The binder covers a largely β-strand surface of an RNA-binding protein from Caldimicrobium, possibly a single domain of it. Hydrophobic side chains and open backbone edges lie at the centre of this surface, with charged residues around the rim.

Target: MCQAKIWVRVKGEEREVARDITQLEVKGDSLLLKTFFEAPKEIKGRIKEIDFLKGKVIIEADEFPQ

Starting antibody Fv: VH: QVQLVQSGAEVKKPGSSVKVSCKASGGTISNYAISWVRQAPGQGLEWMGWILLIFNITNYAQKFQGRVIITADESSNTAYMELNSLKSEDTAVYYCAKEMMFSNGWSFTPGQGGLDIWGQGTMVTVSS VL: DIVLTQTPLSLPVSLGDQASISCRSSQSLLDSDGNTPLHWYLQKPGQSPKLLIYKASNRASGVPDRFSGSGSGTDFTLKISRVEAEDLGVYFCSQALPNQPPTFGAGTKLELK

Predicted complex (target, then binder):
Amino acid sequence: MCQAKIWVRVKGEEREVARDITQLEVKGDSLLLKTFFEAPKEIKGRIKEIDFLKGKVIIEADEFPQ
Amino acid sequence: QVQLVQSGAEVKKPGSSVKVSCKASGGTISNYAISWVRQAPGQGLEWMGWILLIFNITNYAQKFQGRVIITADESSNTAYMELNSLKSEDTAVYYCAKEMMFSNGWSFTPGQGGLDIWGQGTMVTVSS
Amino acid sequence: DIVLTQTPLSLPVSLGDQASISCRSSQSLLDSDGNTPLHWYLQKPGQSPKLLIYKASNRASGVPDRFSGSGSGTDFTLKISRVEAEDLGVYFCSQALPNQPPTFGAGTKLELK
């Protein structure tokens, strides 16, 4: 399985917020990101696009996560 | 052309589990969003969840959270749906289906294309 | 959850008739990107559903042009310009708005008089 890079887009600006994700679980308007070494991270937003060439999941949101 | 072929019908007792397989041909299953949808006799269609294996992304309908496990295996090109703690109201035909991939062939936006390829369905009967 | 109400539930026709099936949503299906993920499926007896129309008005690959979808917001229509025998079965609308569970209408059975 490919490890995804997670990007968040807010009003056209994109930032990489995670990589080395082992699992992504969609829960309504939130996403739960799991890694090997850290507690799961929750991001508010929705999957806008999954780019198979770049291994990139773009999440559209109202604000960047902390 | 992509085809999805499901495992055969099953008869189960209440409290048991069922695991339905969905084997792809003509494409690589890890690259598809595979949904599971069921249809109880005389009832409409009910979405259960989906998986996109290449990035290990899962989405479960809240109704089935905790009872359903959706997985896929790249080496066998097969998706699976396991439903636990079966009840008589789980009697239904279970379908796997893939979401339509859009024009560029390398990107995908969930929900926008509908389910363009369906398996033939698997009847699961839950009775005492 | 978003409720899709289809009318009629049964639509008797003669071959060659025009047929029209309605799907009304309990809330607007216009998403934040300006898309409308409202889809139509046909399920023939003993078969799995087959995608006919996606995003309200786009025909899926291999679907004849006698099928057309229209509508926006909460009100959607599937039309068949001239019904053929292969068109008989149950038609479902479906919505797949982001951040909501996908849902299906109860179906409209297209059948011979």

Numbering is sequential along each chain. Antibody residues are marked VH or VL, and unmarked residues belong to the target. All structures and outcomes here are computed predictions, untested by experiment. Each round modifies the baseline, the best design so far.

## Round 1: VH I57L/F108Y

VH Ile57, in CDR-H2, packs against Leu24 and Ile47. VH Phe108, in CDR-H3, rests on Ile50 and hydrogen-bonds with it backbone to backbone. Is I57L/F108Y predicted to be good or bad for binding?

Result: Bad. The variant cannot be placed reliably on the target. Leucine branches farther from the backbone than isoleucine and may fit less well, but either substitution could be responsible.

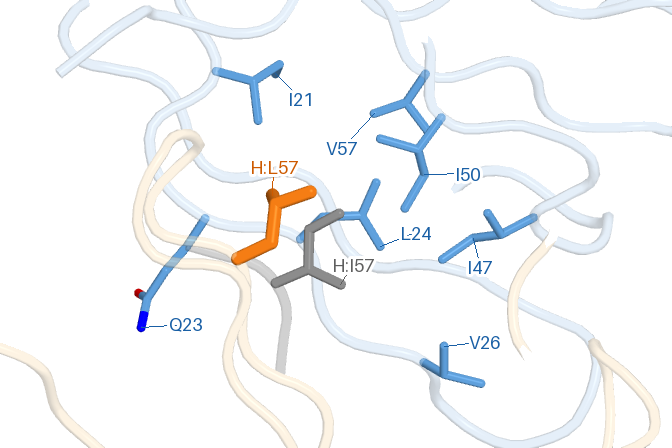
VH I57L near Leu24, Ile47 and Ile50, with the old side chain gray, the new one orange and target residues blue. Here and below, any dashes link polar atoms that lie close in one sampled model; the text goes by what most predictions agree on, which may be fewer bonds.

## Round 2: VH F108L and VL D33I

VH Phe108 lies on Ile50. VL Asp33, in CDR-L1, forms a salt bridge with Lys48 but sits near the like-charged Glu60. With both substitutions, would the modelled complex be more or less stable?

Result: Much less stable, with no dependable binding arrangement. Isoleucine cannot form the salt bridge and leucine offers less surface than phenylalanine; both may matter.

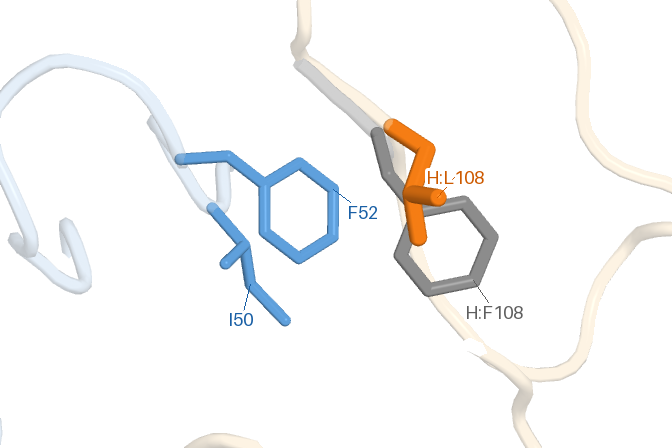
VH F108L beside Ile50 and Phe52.

## Round 3: VH W106K/F108Y

VH Trp106 touches Leu53 and bonds to the Phe52 backbone, while VH Phe108 does both with Ile50. Is this variant predicted to bind more weakly than the baseline, or more strongly?

Result: More strongly, and it becomes the baseline. VH Lys106 still touches Leu53, though without the backbone bond in this model. VH Tyr108 keeps its Ile50 bond and packs on Phe52, and VL Ser32 gains a hydrogen bond to Lys48. Lysine may suit the nearby acidic Glu49 and Asp51. F108Y is evidently tolerable, which casts suspicion on I57L in round 1.

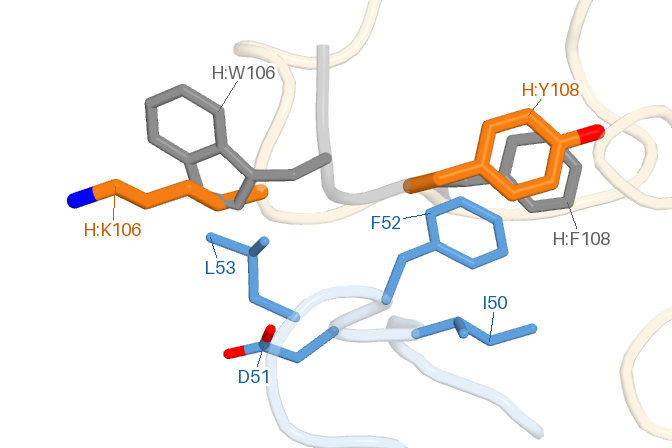
VH W106K/F108Y with Ile50, Asp51, Phe52 and Leu53.

## Round 4: VH N56H/N59L

VH Asn56 hydrogen-bonds to the Thr22 backbone, touches Gln23 and pairs its own backbone with Leu24. VH Asn59 contacts Val26. Should we expect a gain, a loss or no change in binding?

Result: A large loss, and the variant's position on the target is uncertain. A histidine ring may be unable to reproduce asparagine's bond to Thr22, though N59L could also contribute.

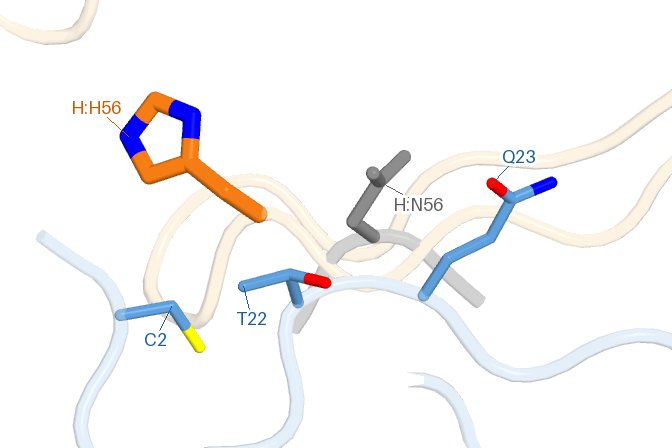
VH N56H near Cys2, Thr22 and Gln23.

## Round 5: VH Y108Q/P110F

VH Tyr108 bonds to the Ile50 backbone and leans on Phe52; VH Pro110 sits against Ile47 and Ile50. Claim: this variant is predicted to bind better than the baseline. Agree or disagree?

Result: Disagree; it comes out far worse, with no trustworthy placement. Replacing a compact, rigid proline with phenylalanine may reshape or crowd CDR-H3, just as the neighbouring aromatic contact is removed.

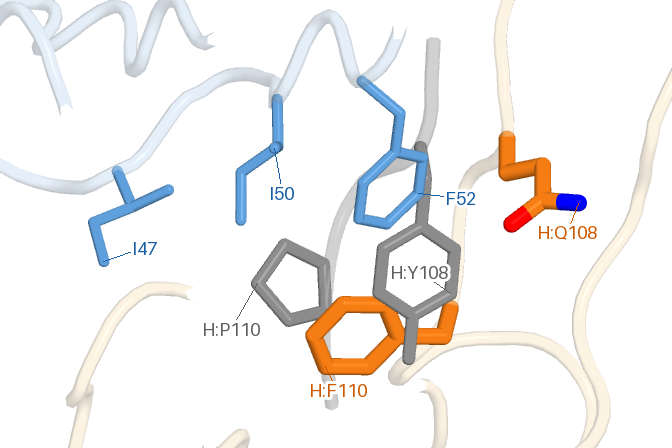
VH Y108Q/P110F laid onto the earlier design's pose, with Ile47, Ile50 and Phe52.

## Round 6: VH S107N/Y108Q

VH Ser107 only grazes Glu49, Ile50 and Asp51, and VH Tyr108 engages Ile50 and Phe52. Good or bad for predicted binding?

Result: Neither, so the baseline stays. VH Asn107 packs against all three of its neighbours. VH Gln108 keeps the Ile50 backbone bond but loses Phe52, and VL Ser32 lets go of Lys48. Gains and losses may cancel. Since glutamine is tolerable here, P110F is the likelier problem in round 5.

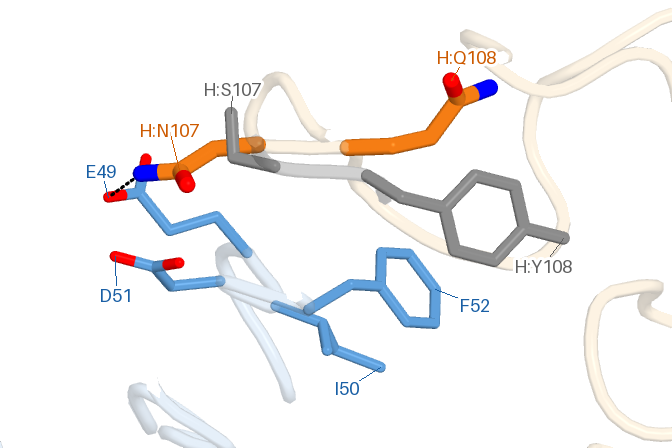
VH S107N/Y108Q along Glu49, Ile50, Asp51 and Phe52.

## Round 7: VH I57L/T58S

VH Ile57 contacts Leu24 and Ile47, while the VH Thr58 backbone pairs with Leu24 and Val26. Would these substitutions make the predicted complex more or less stable?

Result: Far less stable, and no convincing complex emerges. Both remove β-branching, which favors an extended backbone, so the strand pairing may suffer.

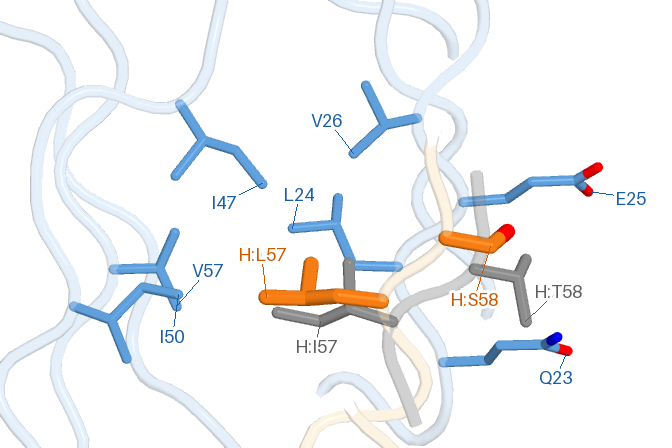
VH I57L/T58S near Gln23, Leu24, Val26 and Ile47.

## Round 8: VH N56G/S107L

VH Asn56 engages Thr22, Gln23 and Leu24; VH Ser107 brushes Glu49 through Asp51. Is the expected binding weaker or stronger?

Result: Much weaker. VH Gly56 retains only the Leu24 backbone bond, and VH Ile54 loses its backbone bond to Cys2. VH Leu107 places a hydrocarbon against the acidic Glu49 and Asp51. That mismatch may hurt, as may a loosening of CDR-H2 without its asparagine.

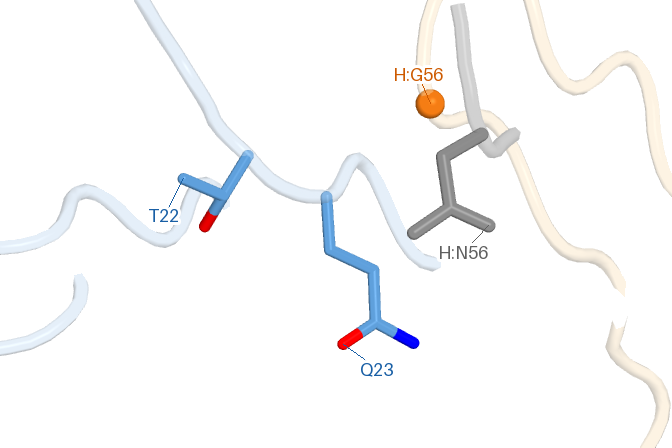
VH N56G beside Thr22 and Gln23.

## Round 9: VH P110I and VL S32D

VH Pro110 touches Ile47 and Ile50, and VL Ser32 hydrogen-bonds to Lys48. Predicted gain, loss or no change?

Result: A loss. VH Ile110 reaches only Ile50, and VL Asp32 trades the Lys48 bond for a salt bridge with Arg46. The new charge pair apparently cannot make up for the lost contacts or proline's rigidity.

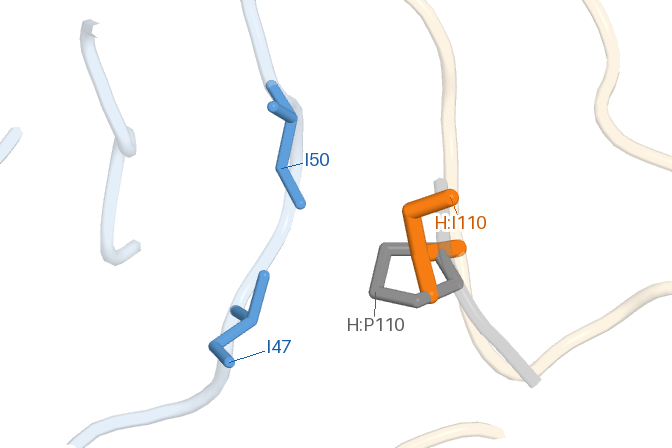
VH P110I with Ile47 and Ile50.

## Round 10: VH F55H/Y108N

VH Phe55 nestles among Cys2, Ala4, Ile50, Phe52 and Gly55. VH Tyr108 engages Ile50 and Phe52. Claim: the variant is a better binder in the model. Agree or disagree?

Result: Disagree; it is far worse. VH His55 touches only Ala4 and Val57, VH Asn108 loses the Ile50 backbone bond, and VH Ile54 parts from Cys2. New links, including VH Gly105 to the Phe52 backbone and a VH Lys106 salt bridge with Glu49, do not compensate. Histidine is probably too polar for this pocket, although Y108N may share the blame.

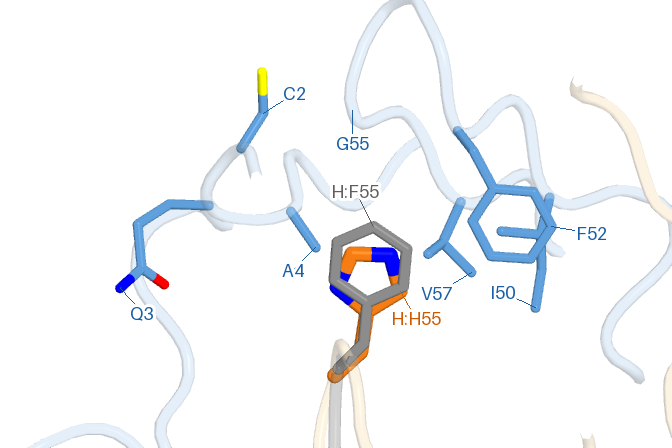
VH F55H among Cys2, Ala4, Ile50, Phe52, Gly55 and Val57.

## Round 11: VH L53Y/N59M

VH Leu53 has no consistent target contact in the baseline, and VH Asn59 lies against Val26. Are these substitutions expected to be good or bad for binding?

Result: Good, and both are carried forward. VH Tyr53 packs on Met1, and VH Met59 keeps the Val26 contact. The larger ring plausibly reaches Met1 more easily, while flexible, nonpolar methionine suits valine. Their separate contributions are unknown.

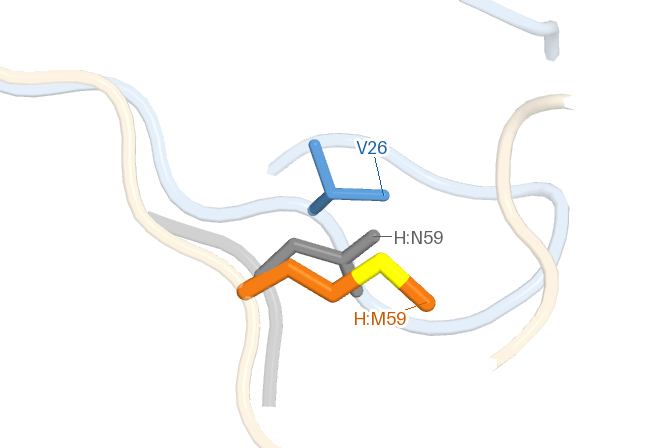
VH N59M beside Val26.

## Round 12: VH N31T/T58I

VH Asn31, in CDR-H1, just brushes Phe52. VH Thr58 pairs its backbone with Leu24 and Val26. Would the computed complex become more or less stable?

Result: More stable, giving a new baseline. VH Ile58 preserves both backbone bonds and adds packing on Gln23, while VH Thr31 remains marginal. Keeping β-branching while adding surface is a plausible explanation, though N31T may help indirectly.

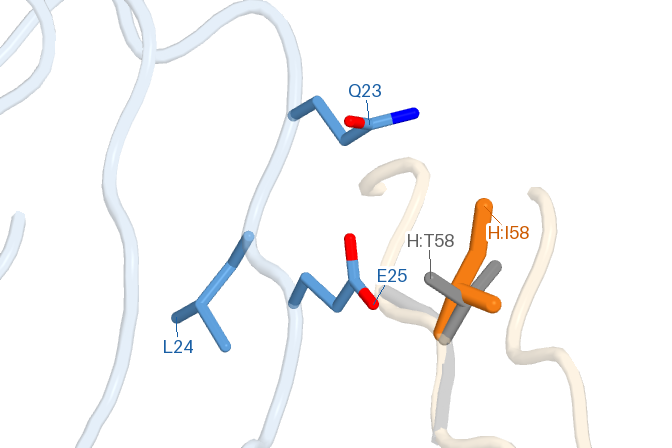
VH T58I with Gln23, Leu24 and Glu25.

## Round 13: VH I54M/I57F

VH Ile54 packs on Cys2 and bonds to its backbone. VH Ile57 now sits against Leu24 and Ile50. Weaker or stronger predicted binding?

Result: Much weaker. VH Met54 adds Phe52 to its contacts, and VH Phe57 adds Ile47 and Val57. The light chain's contacts shift: VL Asn99 bonds to the Gly28 backbone instead of Ile47, VL Pro98 meets Arg46, and VL Asp33 approaches Glu60. The extra bulk may push the binder out of position.

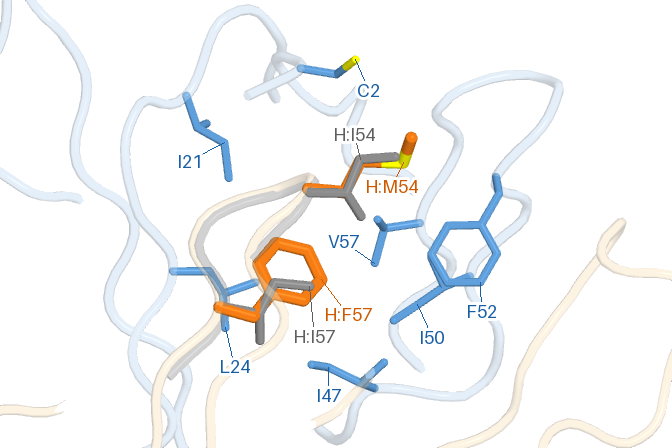
VH I54M/I57F with Cys2, Leu24, Ile47, Ile50, Phe52 and Val57.

## Round 14: VH Y53L/I57F

VH Tyr53 rests on Met1, and VH Ile57 on Leu24 and Ile50. Does the model give a gain, a loss or no change?

Result: A large loss. VH Leu53 has no lasting hold on the target, and VH Leu52 loses Ile50. VH Phe57 again adds Ile47 and Val57, suggesting that it touches more residues at the expense of the surrounding fit.

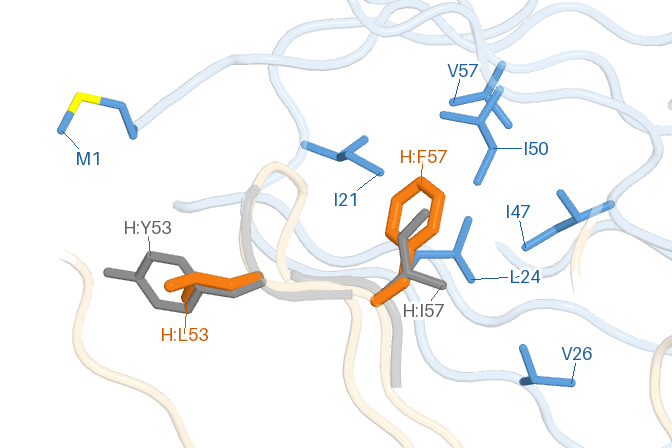
VH Y53L/I57F with Met1, Leu24, Ile47, Ile50 and Val57.

## Round 15: VH Y53L/I54M

VH Tyr53 contacts Met1, and VH Ile54 holds Cys2. Claim: this pair of substitutions improves predicted binding. Agree or disagree?

Result: Disagree; it is worse. VH Leu53 scarcely reaches Met1, while VH Met54 keeps Cys2 and adds Phe52. Weakened Met1 packing may explain the decline. It is milder than in rounds 13 and 14, pointing to I57F as the most damaging of the three substitutions.

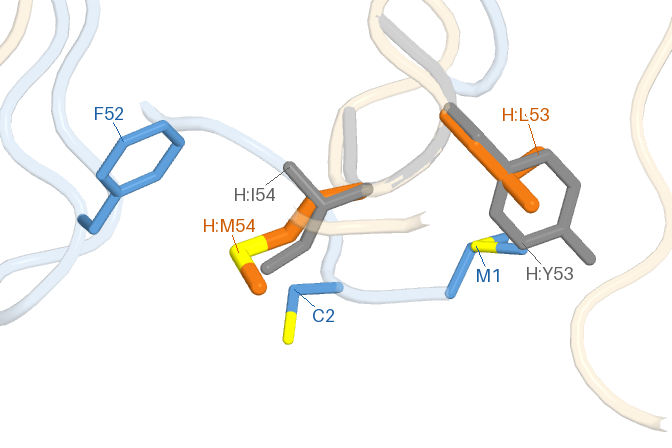
VH Y53L/I54M near Met1, Cys2 and Phe52.

## Round 16: VH K106I and VL N99Y

In this baseline, VH Lys106 bonds to the Phe52 backbone. VL Asn99, in CDR-L3, touches Val26 and Arg46 and hydrogen-bonds to the backbones of Gly45 and Ile47. Good or bad for modelled binding?

Result: Bad. VH Ile106 keeps its bond and adds Leu53. VL Tyr99 packs and hydrogen-bonds with Arg46 and Glu60, but the Val26, Gly45 and Ile47 contacts disappear, as does a bond from VL Ser32 to Glu60. The small amide probably suits this backbone edge better, and losing lysine's charge may also cost something.

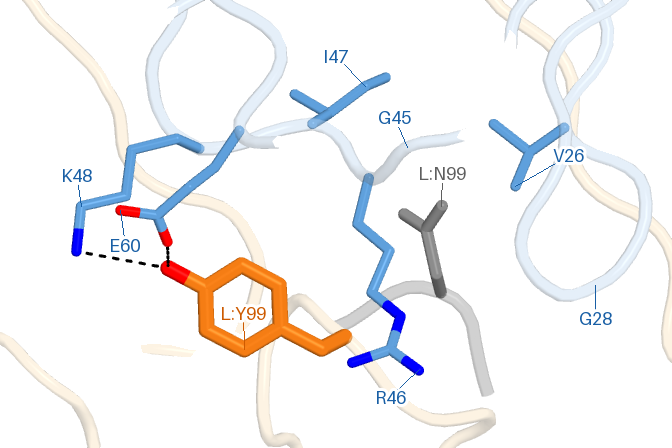
VL N99Y among Val26, Gly45, Arg46, Ile47 and Glu60.

## What this target wants

The best design comes from round 12 and carries VH N31T/L53Y/T58I/N59M/W106K/F108Y, with VL unchanged. It is predicted to bind far better than the start, with moderate confidence in the modelled interface.

Final design: VH: QVQLVQSGAEVKKPGSSVKVSCKASGGTISTYAISWVRQAPGQGLEWMGWILYIFNIIMYAQKFQGRVIITADESSNTAYMELNSLKSEDTAVYYCAKEMMFSNGKSYTPGQGGLDIWGQGTMVTVSS VL: DIVLTQTPLSLPVSLGDQASISCRSSQSLLDSDGNTPLHWYLQKPGQSPKLLIYKASNRASGVPDRFSGSGSGTDFTLKISRVEAEDLGVYFCSQALPNQPPTFGAGTKLELK

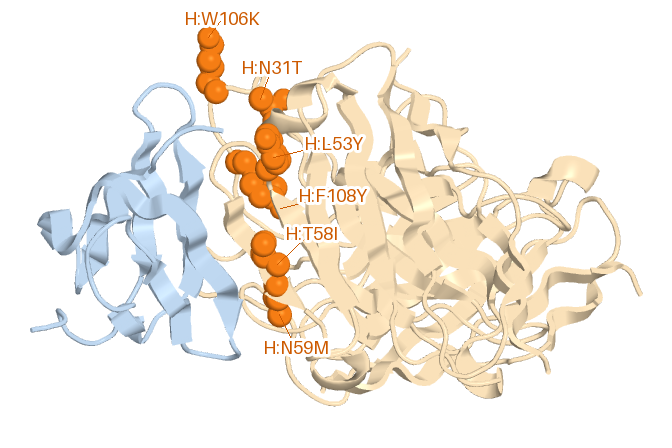
The final complex, with the target pale blue, the binder pale orange and side chains that differ from the start as orange spheres.

Because substitutions come in pairs, individual preferences remain inferences. The predictions favor a binder that pairs with the target's backbone: VH Ile54 with Cys2, VH Asn56 and Ile58 with the Thr22–Val26 strand, and VH Lys106 and Tyr108 with Phe52 and Ile50.

Around those bonds, they favor closely fitted nonpolar side chains: VH Phe55 in the pocket by Ile50 and Phe52, VH Ile57 against Leu24, VH Pro110 against Ile47, VH Tyr53 on Met1 and VH Met59 on Val26. VH position 58 appears to prefer β-branching, while VH position 108 can accept glutamine alongside VH Asn107. At the rim, they favor keeping VL Asp33 opposite Lys48, with small hydrogen-bonding side chains at VL Ser32 and Asn99.

The predictions argue against leucine or phenylalanine at VH position 57, a polar ring at VH position 55, and replacing VH Asn56 or Pro110. Extra bulk or a new salt bridge is not expected to help when it displaces a contact that already fits.